Q: The target is a bacterial anti-sigma factor antagonist: MSVKLTTRQVGDVTVIDAAGRITLGEGSSTFRDSIKDLTTKGHKKVLLNLADVSYIDSSGIGELVSGFTTVSNAGGNLKLLNLTKRIHDLLQITKLYTIFEVFDDEAKGLASFN

The starting binder is: DMLYRVIRILYPLWKQAAKEARAAGDKKVEKGYRDFANDLEYILNNPGLSDAEVMSAFKGALDKIIKAQ

Backbone model:
């Protein structure tokens, strides 16, 4: 019951469709490895679609921050799309919503990269 | 390093959140934010920590704030 990540290219933006659970263990490892792979391949514009992420714990939130920093250190930006209520509340509680750009419309998220 | 920059942004926000929770009389939430801000201060004062050590400490701090709710 780990997270499943599907990537698609829309122009020069890589969209990651995440589904399932981003939690301590395999879910967090899978997310981390996917972000590293994208940056290694030179992808710098990453839009993470969280609409189908049913649950996330503190490890998963930490991995979102790690992914943001990995992409940022490579000269890119990681942005969030379609937060669930749980993820929205966790970003509010942790004050991490100040770090991430968040969209509820894919077209607007895509356009934000230029 | 971008993680340190994130931590530097969060530290004052969590200190302010602790202050606001105290004013609202929510002692559990205040303690959570205060203890978590102290964890960030430790990270900021120890630049010799490895990337893995910093992330581990940061995740521990996130866990504390989430559980205090």

A: All structures and outcomes described here are a model's predictions, and none has been measured.

Q: Tell me if L to Y at position 62, with D to N at position 63, compromises binding.

A: Yes, predicted binding falls sharply. In the binder's third helix, L62 rests against target I61 and T94. Tyrosine keeps those contacts, but N63 loses the hydrogen bond to target S58, and binder K59 loses its salt bridge to target E63. The larger ring may unsettle its neighbours. The start remains the working design.

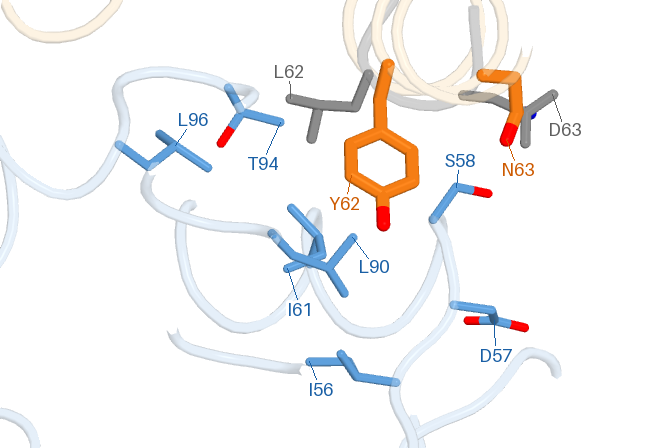
L to Y at position 62 and D to N at position 63, old side chains gray and new orange, with target residues including S58, I61 and T94 in blue. Only one of the repeated predictions is pictured each time, with dashes for its possible hydrogen bonds; the discussion ignores those that don't recur across predictions.

Q: Is this binder improved by I to F at position 7 and A to I at position 57?

A: It appears so; predicted binding improves, and this becomes the working design. Neither position touches the target steadily, before or after, so the effect may be indirect. Binder M55 now meets target G62, and binder K59 hydrogen-bonds to target S59.

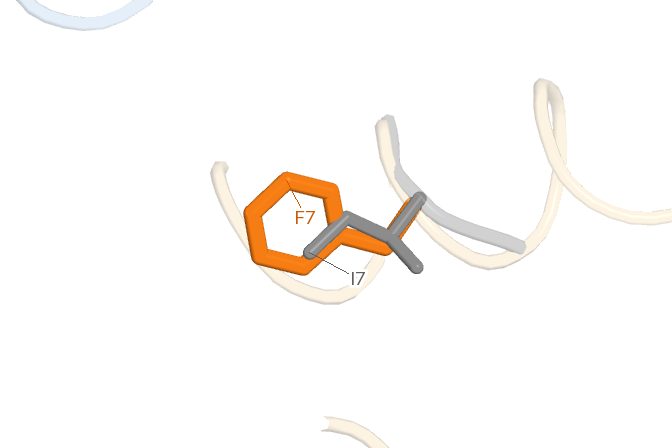
I to F at position 7, with no target residue close enough to draw.

Q: D to G at position 1, L to I at 13, M to E at 55 and L to V at 62: good idea or bad?

A: Bad; modelled binding drops steeply. Binder E55 trades packing against target G62 and S66 for a salt bridge to R32, but sits near the target's like-charged E63. The shorter valine loses target T94. Both changes could contribute.

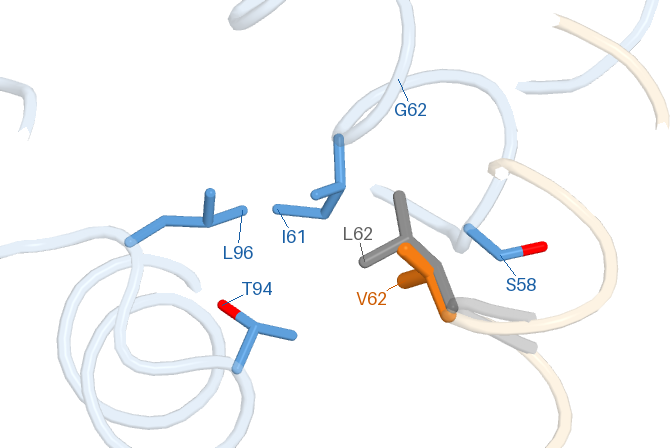
L to V at position 62, with target S58, I61 and T94.

Q: True or false: L to Y at position 3 and L to K at position 62 would cost some binding.

A: True, the predicted loss is large. The variant cannot be placed reliably on the target, so its contacts are unknown. Burying a charge where leucine met target I61 and T94 is a plausible cause.

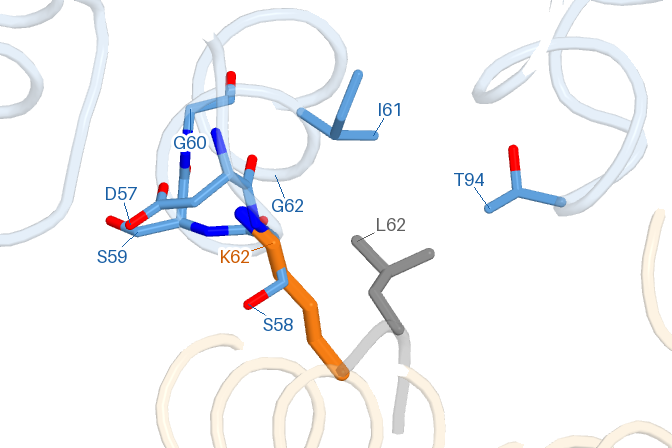
L to K at position 62, overlaid on the earlier pose, with target S58, I61 and T94.

Q: If the binder carried I to Q at position 9 and F to M at position 58, would binding get stronger?

A: No, it is predicted to weaken. Polar glutamine only grazes target I99, which isoleucine packed against. Methionine still reaches target V65, though perhaps it fills the space less well than a rigid ring.

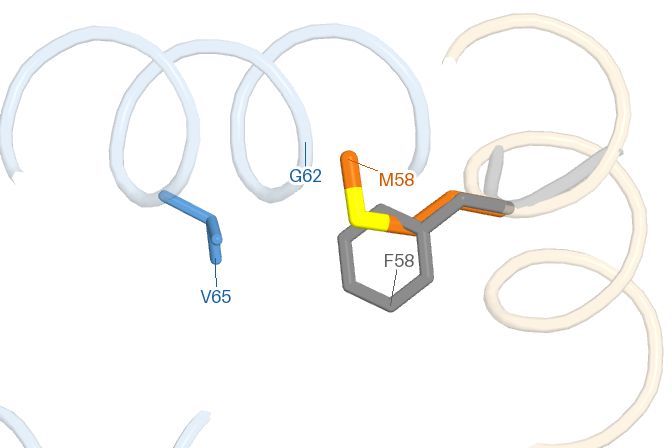
F to M at position 58, with target G62 and V65.

Q: Where does a variant stand with R to K at position 5, W to Y at 14, D to H at 51 and Q to N at 69?

A: Ahead in predicted binding, so all four mutations enter the working design. Like tryptophan, binder Y14 hydrogen-bonds to the backbone of target T94 and lies against K95. Binder N69 keeps target I93, H51 just brushes target S66, and K5 makes no steady contact. Such similar contacts leave the gain unexplained.

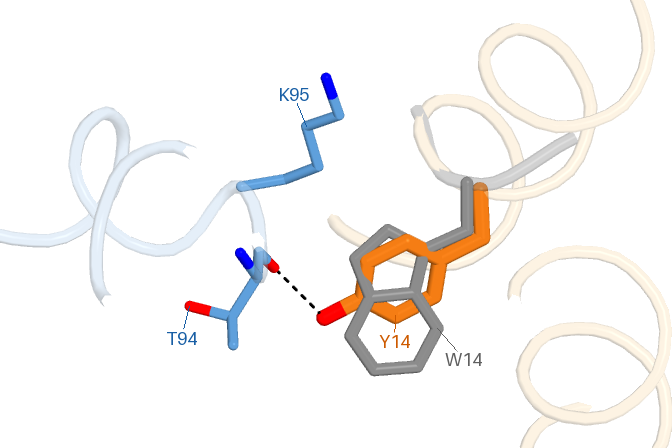
W to Y at position 14, with target T94 and K95.

Q: Tell me if K to E at position 19 and H to Y at position 51 compromise binding.

A: No, predicted binding is about the same, and neither is kept. Position 19 stays off the interface. The tyrosine adds a hydrogen bond to target S66, which may merely replace one with water.

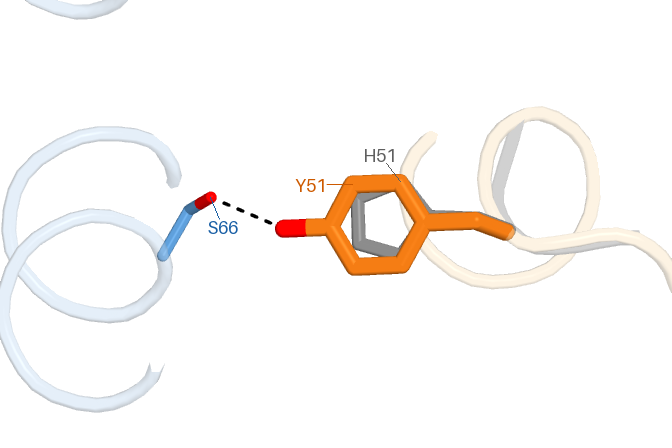
H to Y at position 51, with target S66.

Q: Is the binder improved by L to S at position 3, L to Y at 13, A to Q at 17 and L to A at 62?

A: It appears not; computed binding is far worse. Alanine gives up target I61 and T94, and serine scarcely reaches target T69. A new hydrogen bond from binder Q17 to target K95 apparently cannot repay the lost hydrophobic packing.

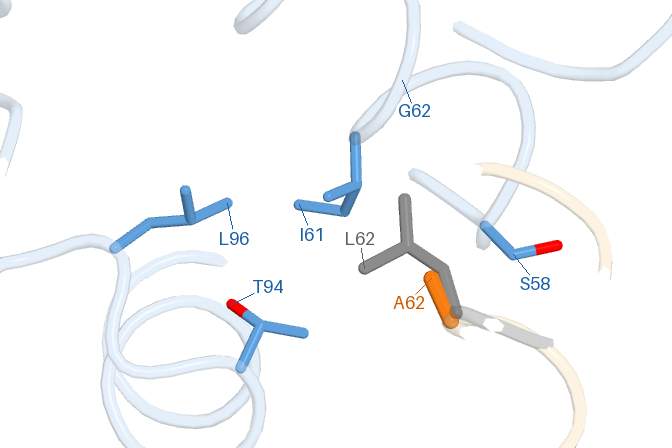
L to A at position 62, with target S58, I61 and T94.

Q: L to M at position 3, Y to F at 33, K to T at 59 and I to Y at 66: good idea or bad?

A: Bad; expected binding drops. Lacking a hydroxyl, binder F33 loses the hydrogen bond to target I93's backbone, while threonine forfeits the salt bridge to target E63. Binder Y66 gains a hydrogen bond to target R86 but leaves S58 and T94. The trial cannot separate these effects.

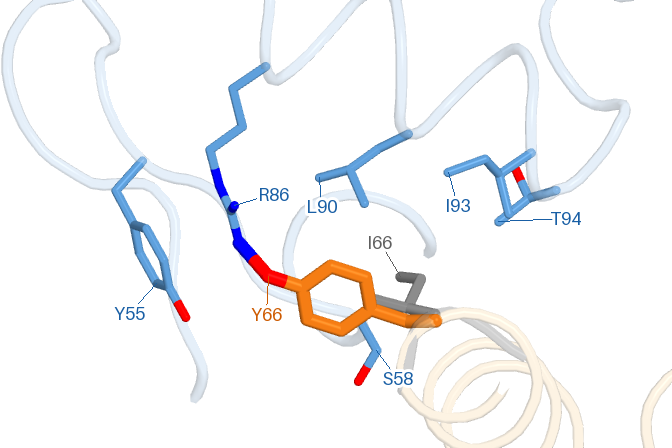
I to Y at position 66, with target S58, R86, L90 and T94.

Q: True or false: I to L at position 9 and K to Y at position 59 would cost some binding.

A: True, by prediction. Tyrosine replaces the salt bridge to target E63 with a hydrogen bond and loses target S59. Leucine only skims target I99, so looser packing in the binder's first helix may also matter.

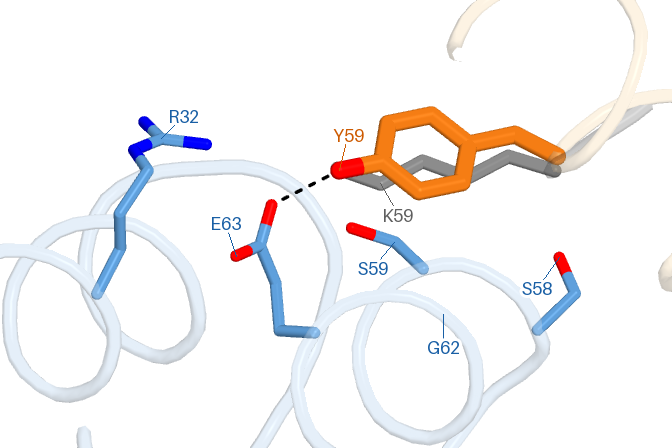
K to Y at position 59, with target S59, G62 and E63.

Q: With D to S at position 1, Y to T at 14, Y to Q at 33 and I to L at 65, would binding get stronger?

A: No, modelled binding stays about level, and the working design stands. Hydrogen bonds to target N73 and T94 disappear, but glutamine preserves the one to target I93's backbone. Binder L65 and F36 now lean on target T94, possibly compensating.

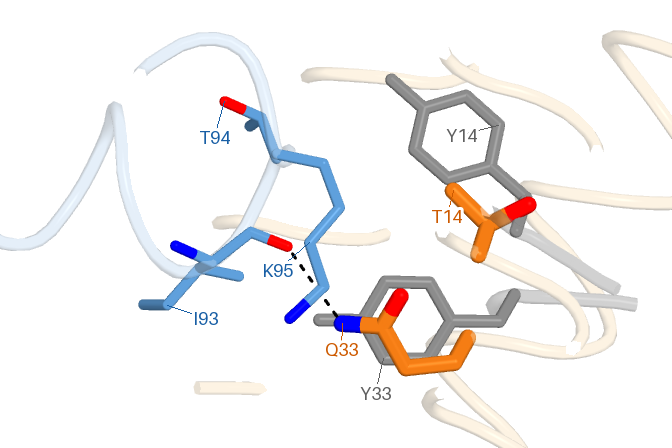
Y to Q at position 33 and Y to T at position 14, with target I93, T94 and K95.

Q: Where do K to E at position 19 and R to K at position 22 leave the binder?

A: Level with the working design in predicted binding, and neither is kept. These first-helix positions make no steady target contact in either form.

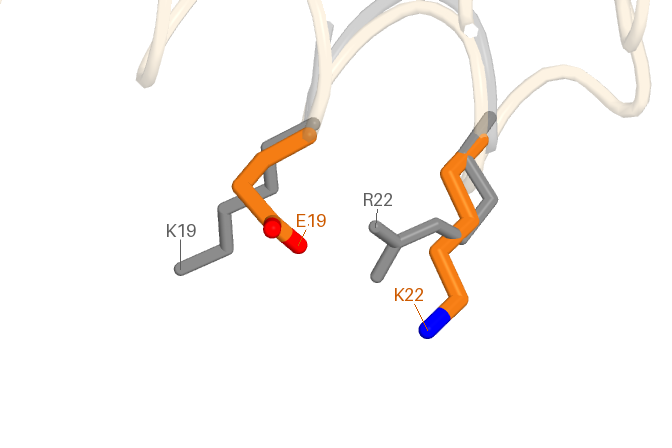
K to E at position 19 and R to K at position 22, with no target residue close enough to draw.

Q: Tell me if D to A at position 1, Y to R at 14, L to S at 62 and N to R at 69 compromise binding.

A: Yes, severely in the prediction, which yields no dependable bound arrangement. Small, polar serine probably cannot replace leucine against target I61 and T94, and arginine at 14 might repel target K95.

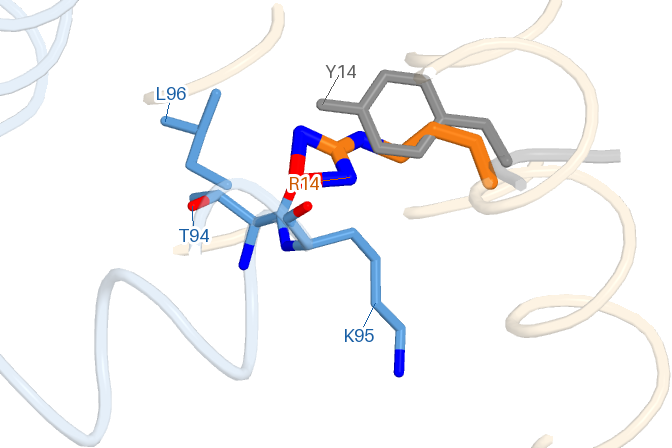
Y to R at position 14, with target T94, K95 and L96.

Q: Is the binder improved by M to N at position 55 and L to I at position 62?

A: It appears not; predicted binding worsens. Asparagine loses target G62 and hardly reaches S66. Isoleucine touches target S58 and I61 but misses T94, suggesting that shape matters here as well as hydrophobicity.

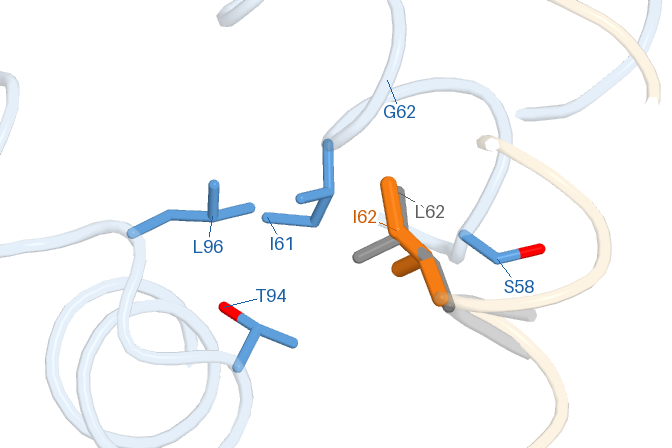
L to I at position 62, with target S58, I61 and T94.

Q: Y to I at position 14, K to E at 19, L to F at 44 and K to M at 59: good idea or bad?

A: Neither, really; computed binding holds steady, and none is kept. Isoleucine loses the hydrogen bond to target T94 but retains K95, while binder positions 19 and 44 stay off the interface. Methionine lies along target S59, G62 and E63 without a salt bridge, so lysine's long, flexible chain may matter as much as its charge.

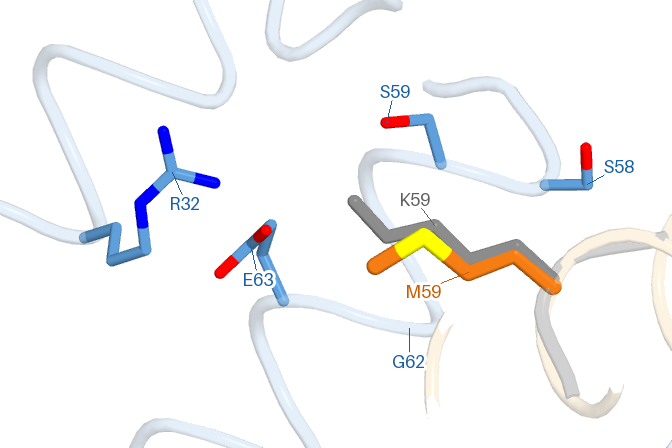
K to M at position 59, with target S59, G62 and E63.

Q: True or false: F to A at position 36 and N to Q at position 69 would cost some binding.

A: False; predicted binding improves, and both join the working design. Position 36 has no steady target contact either way, and the restored glutamine touches target I93 as asparagine did. Binder I65 settles against target I93 and T94, while binder V6 loses target F68 and I99. The helices may repack, but the contacts do not clearly explain the gain.

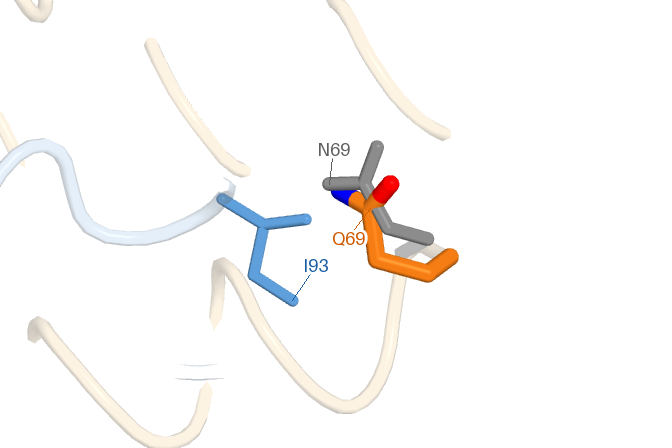
N to Q at position 69, with target I93.

Q: With M to Q at position 2, L to A at 10, A to E at 17 and Q to V at 69, would binding get stronger?

A: No, it is expected to stay about the same, so the working design stands. Glutamine loses target F68, alanine loses target K95 and L96, and valine keeps target I93. A salt bridge from binder E17 to target K95, plus new packing by binder V6 and F58, may offset the losses.

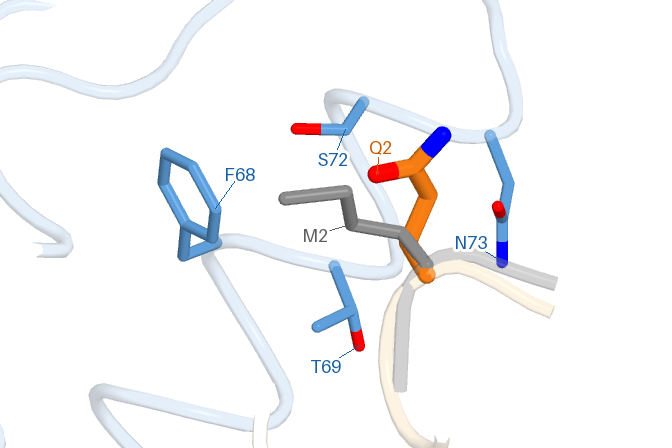
M to Q at position 2, with target F68, T69, S72 and N73.

Q: Where does a variant stand with D to K at position 1 and Q to M at position 69?

A: Level in modelled binding, and it is not carried forward. Lysine gives up a seemingly dispensable hydrogen bond to target N73, and methionine rests on target I93 as glutamine does.

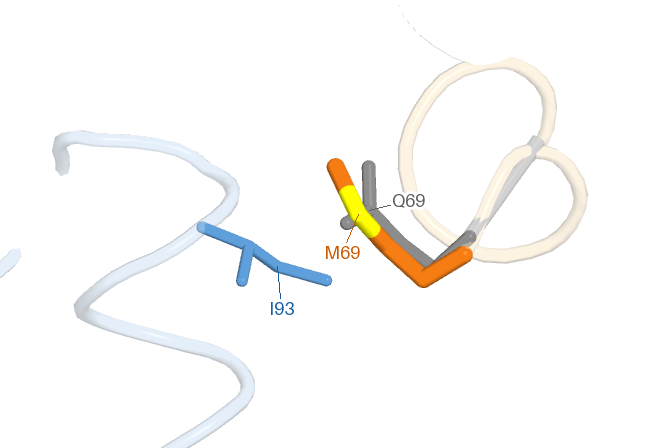
Q to M at position 69, with target I93.

Q: Tell me if I to V at position 9, M to L at 55, F to V at 58 and I to R at 65 compromise binding.

A: Yes, predicted binding falls greatly. Binder V9 keeps target I99, but V58 loses the ring's contacts with target G62 and V65. Leucine also loses target G62, and arginine target T94. Thinner packing along the third helix is the likely cause.

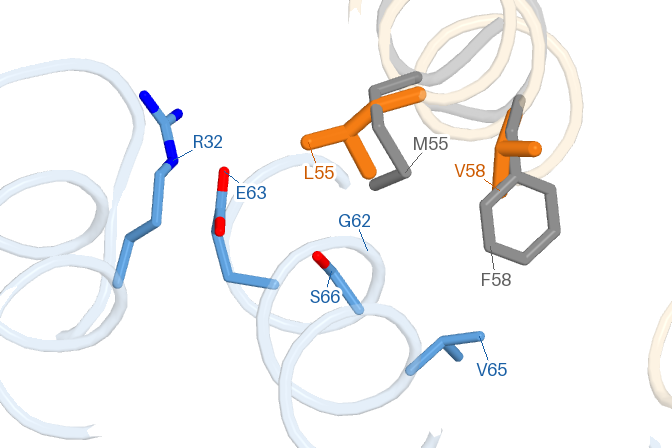
M to L at position 55 and F to V at position 58, with target G62, V65 and S66.

Q: Which design is best overall?

A: The working design, predicted to bind far better than the start. It carries I to F at position 7, A to I at 57, R to K at 5, W to Y at 14, D to H at 51 and F to A at 36: DMLYKVFRILYPLYKQAAKEARAAGDKKVEKGYRDAANDLEYILNNPGLSHAEVMSIFKGALDKIIKAQ

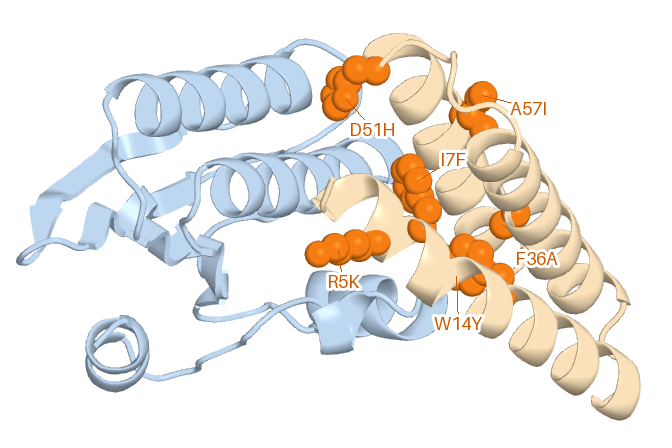
The final complex, target pale blue and binder pale orange, with side chains that differ from the start as orange spheres.

Q: What does this target want from a binder?

A: The predictions favor a closely fitted, largely hydrophobic face on the third helix: leucine at 62 against target I61 and T94, phenylalanine at 58 over target G62 and V65, and methionine at 55 against target G62 and S66. Every variant replacing one of these fares worse, though always alongside other mutations. Nearby, the best design has a long side chain at 59 reaching target E63, aspartate at 63 hydrogen-bonded to target S58, and isoleucines at 65 and 66 covering target L90, I93 and T94.

Elsewhere, the predictions lean toward isoleucine at 9 against target I99 and a hydrogen-bond donor at 33 for target I93's backbone. Binder positions 1, 14 and 69 accept several side chains, and positions outside the interface are worth varying, since every improvement includes one. The changes to avoid are shrinking 58, making 55 polar, and altering the size, branching or polarity of 62.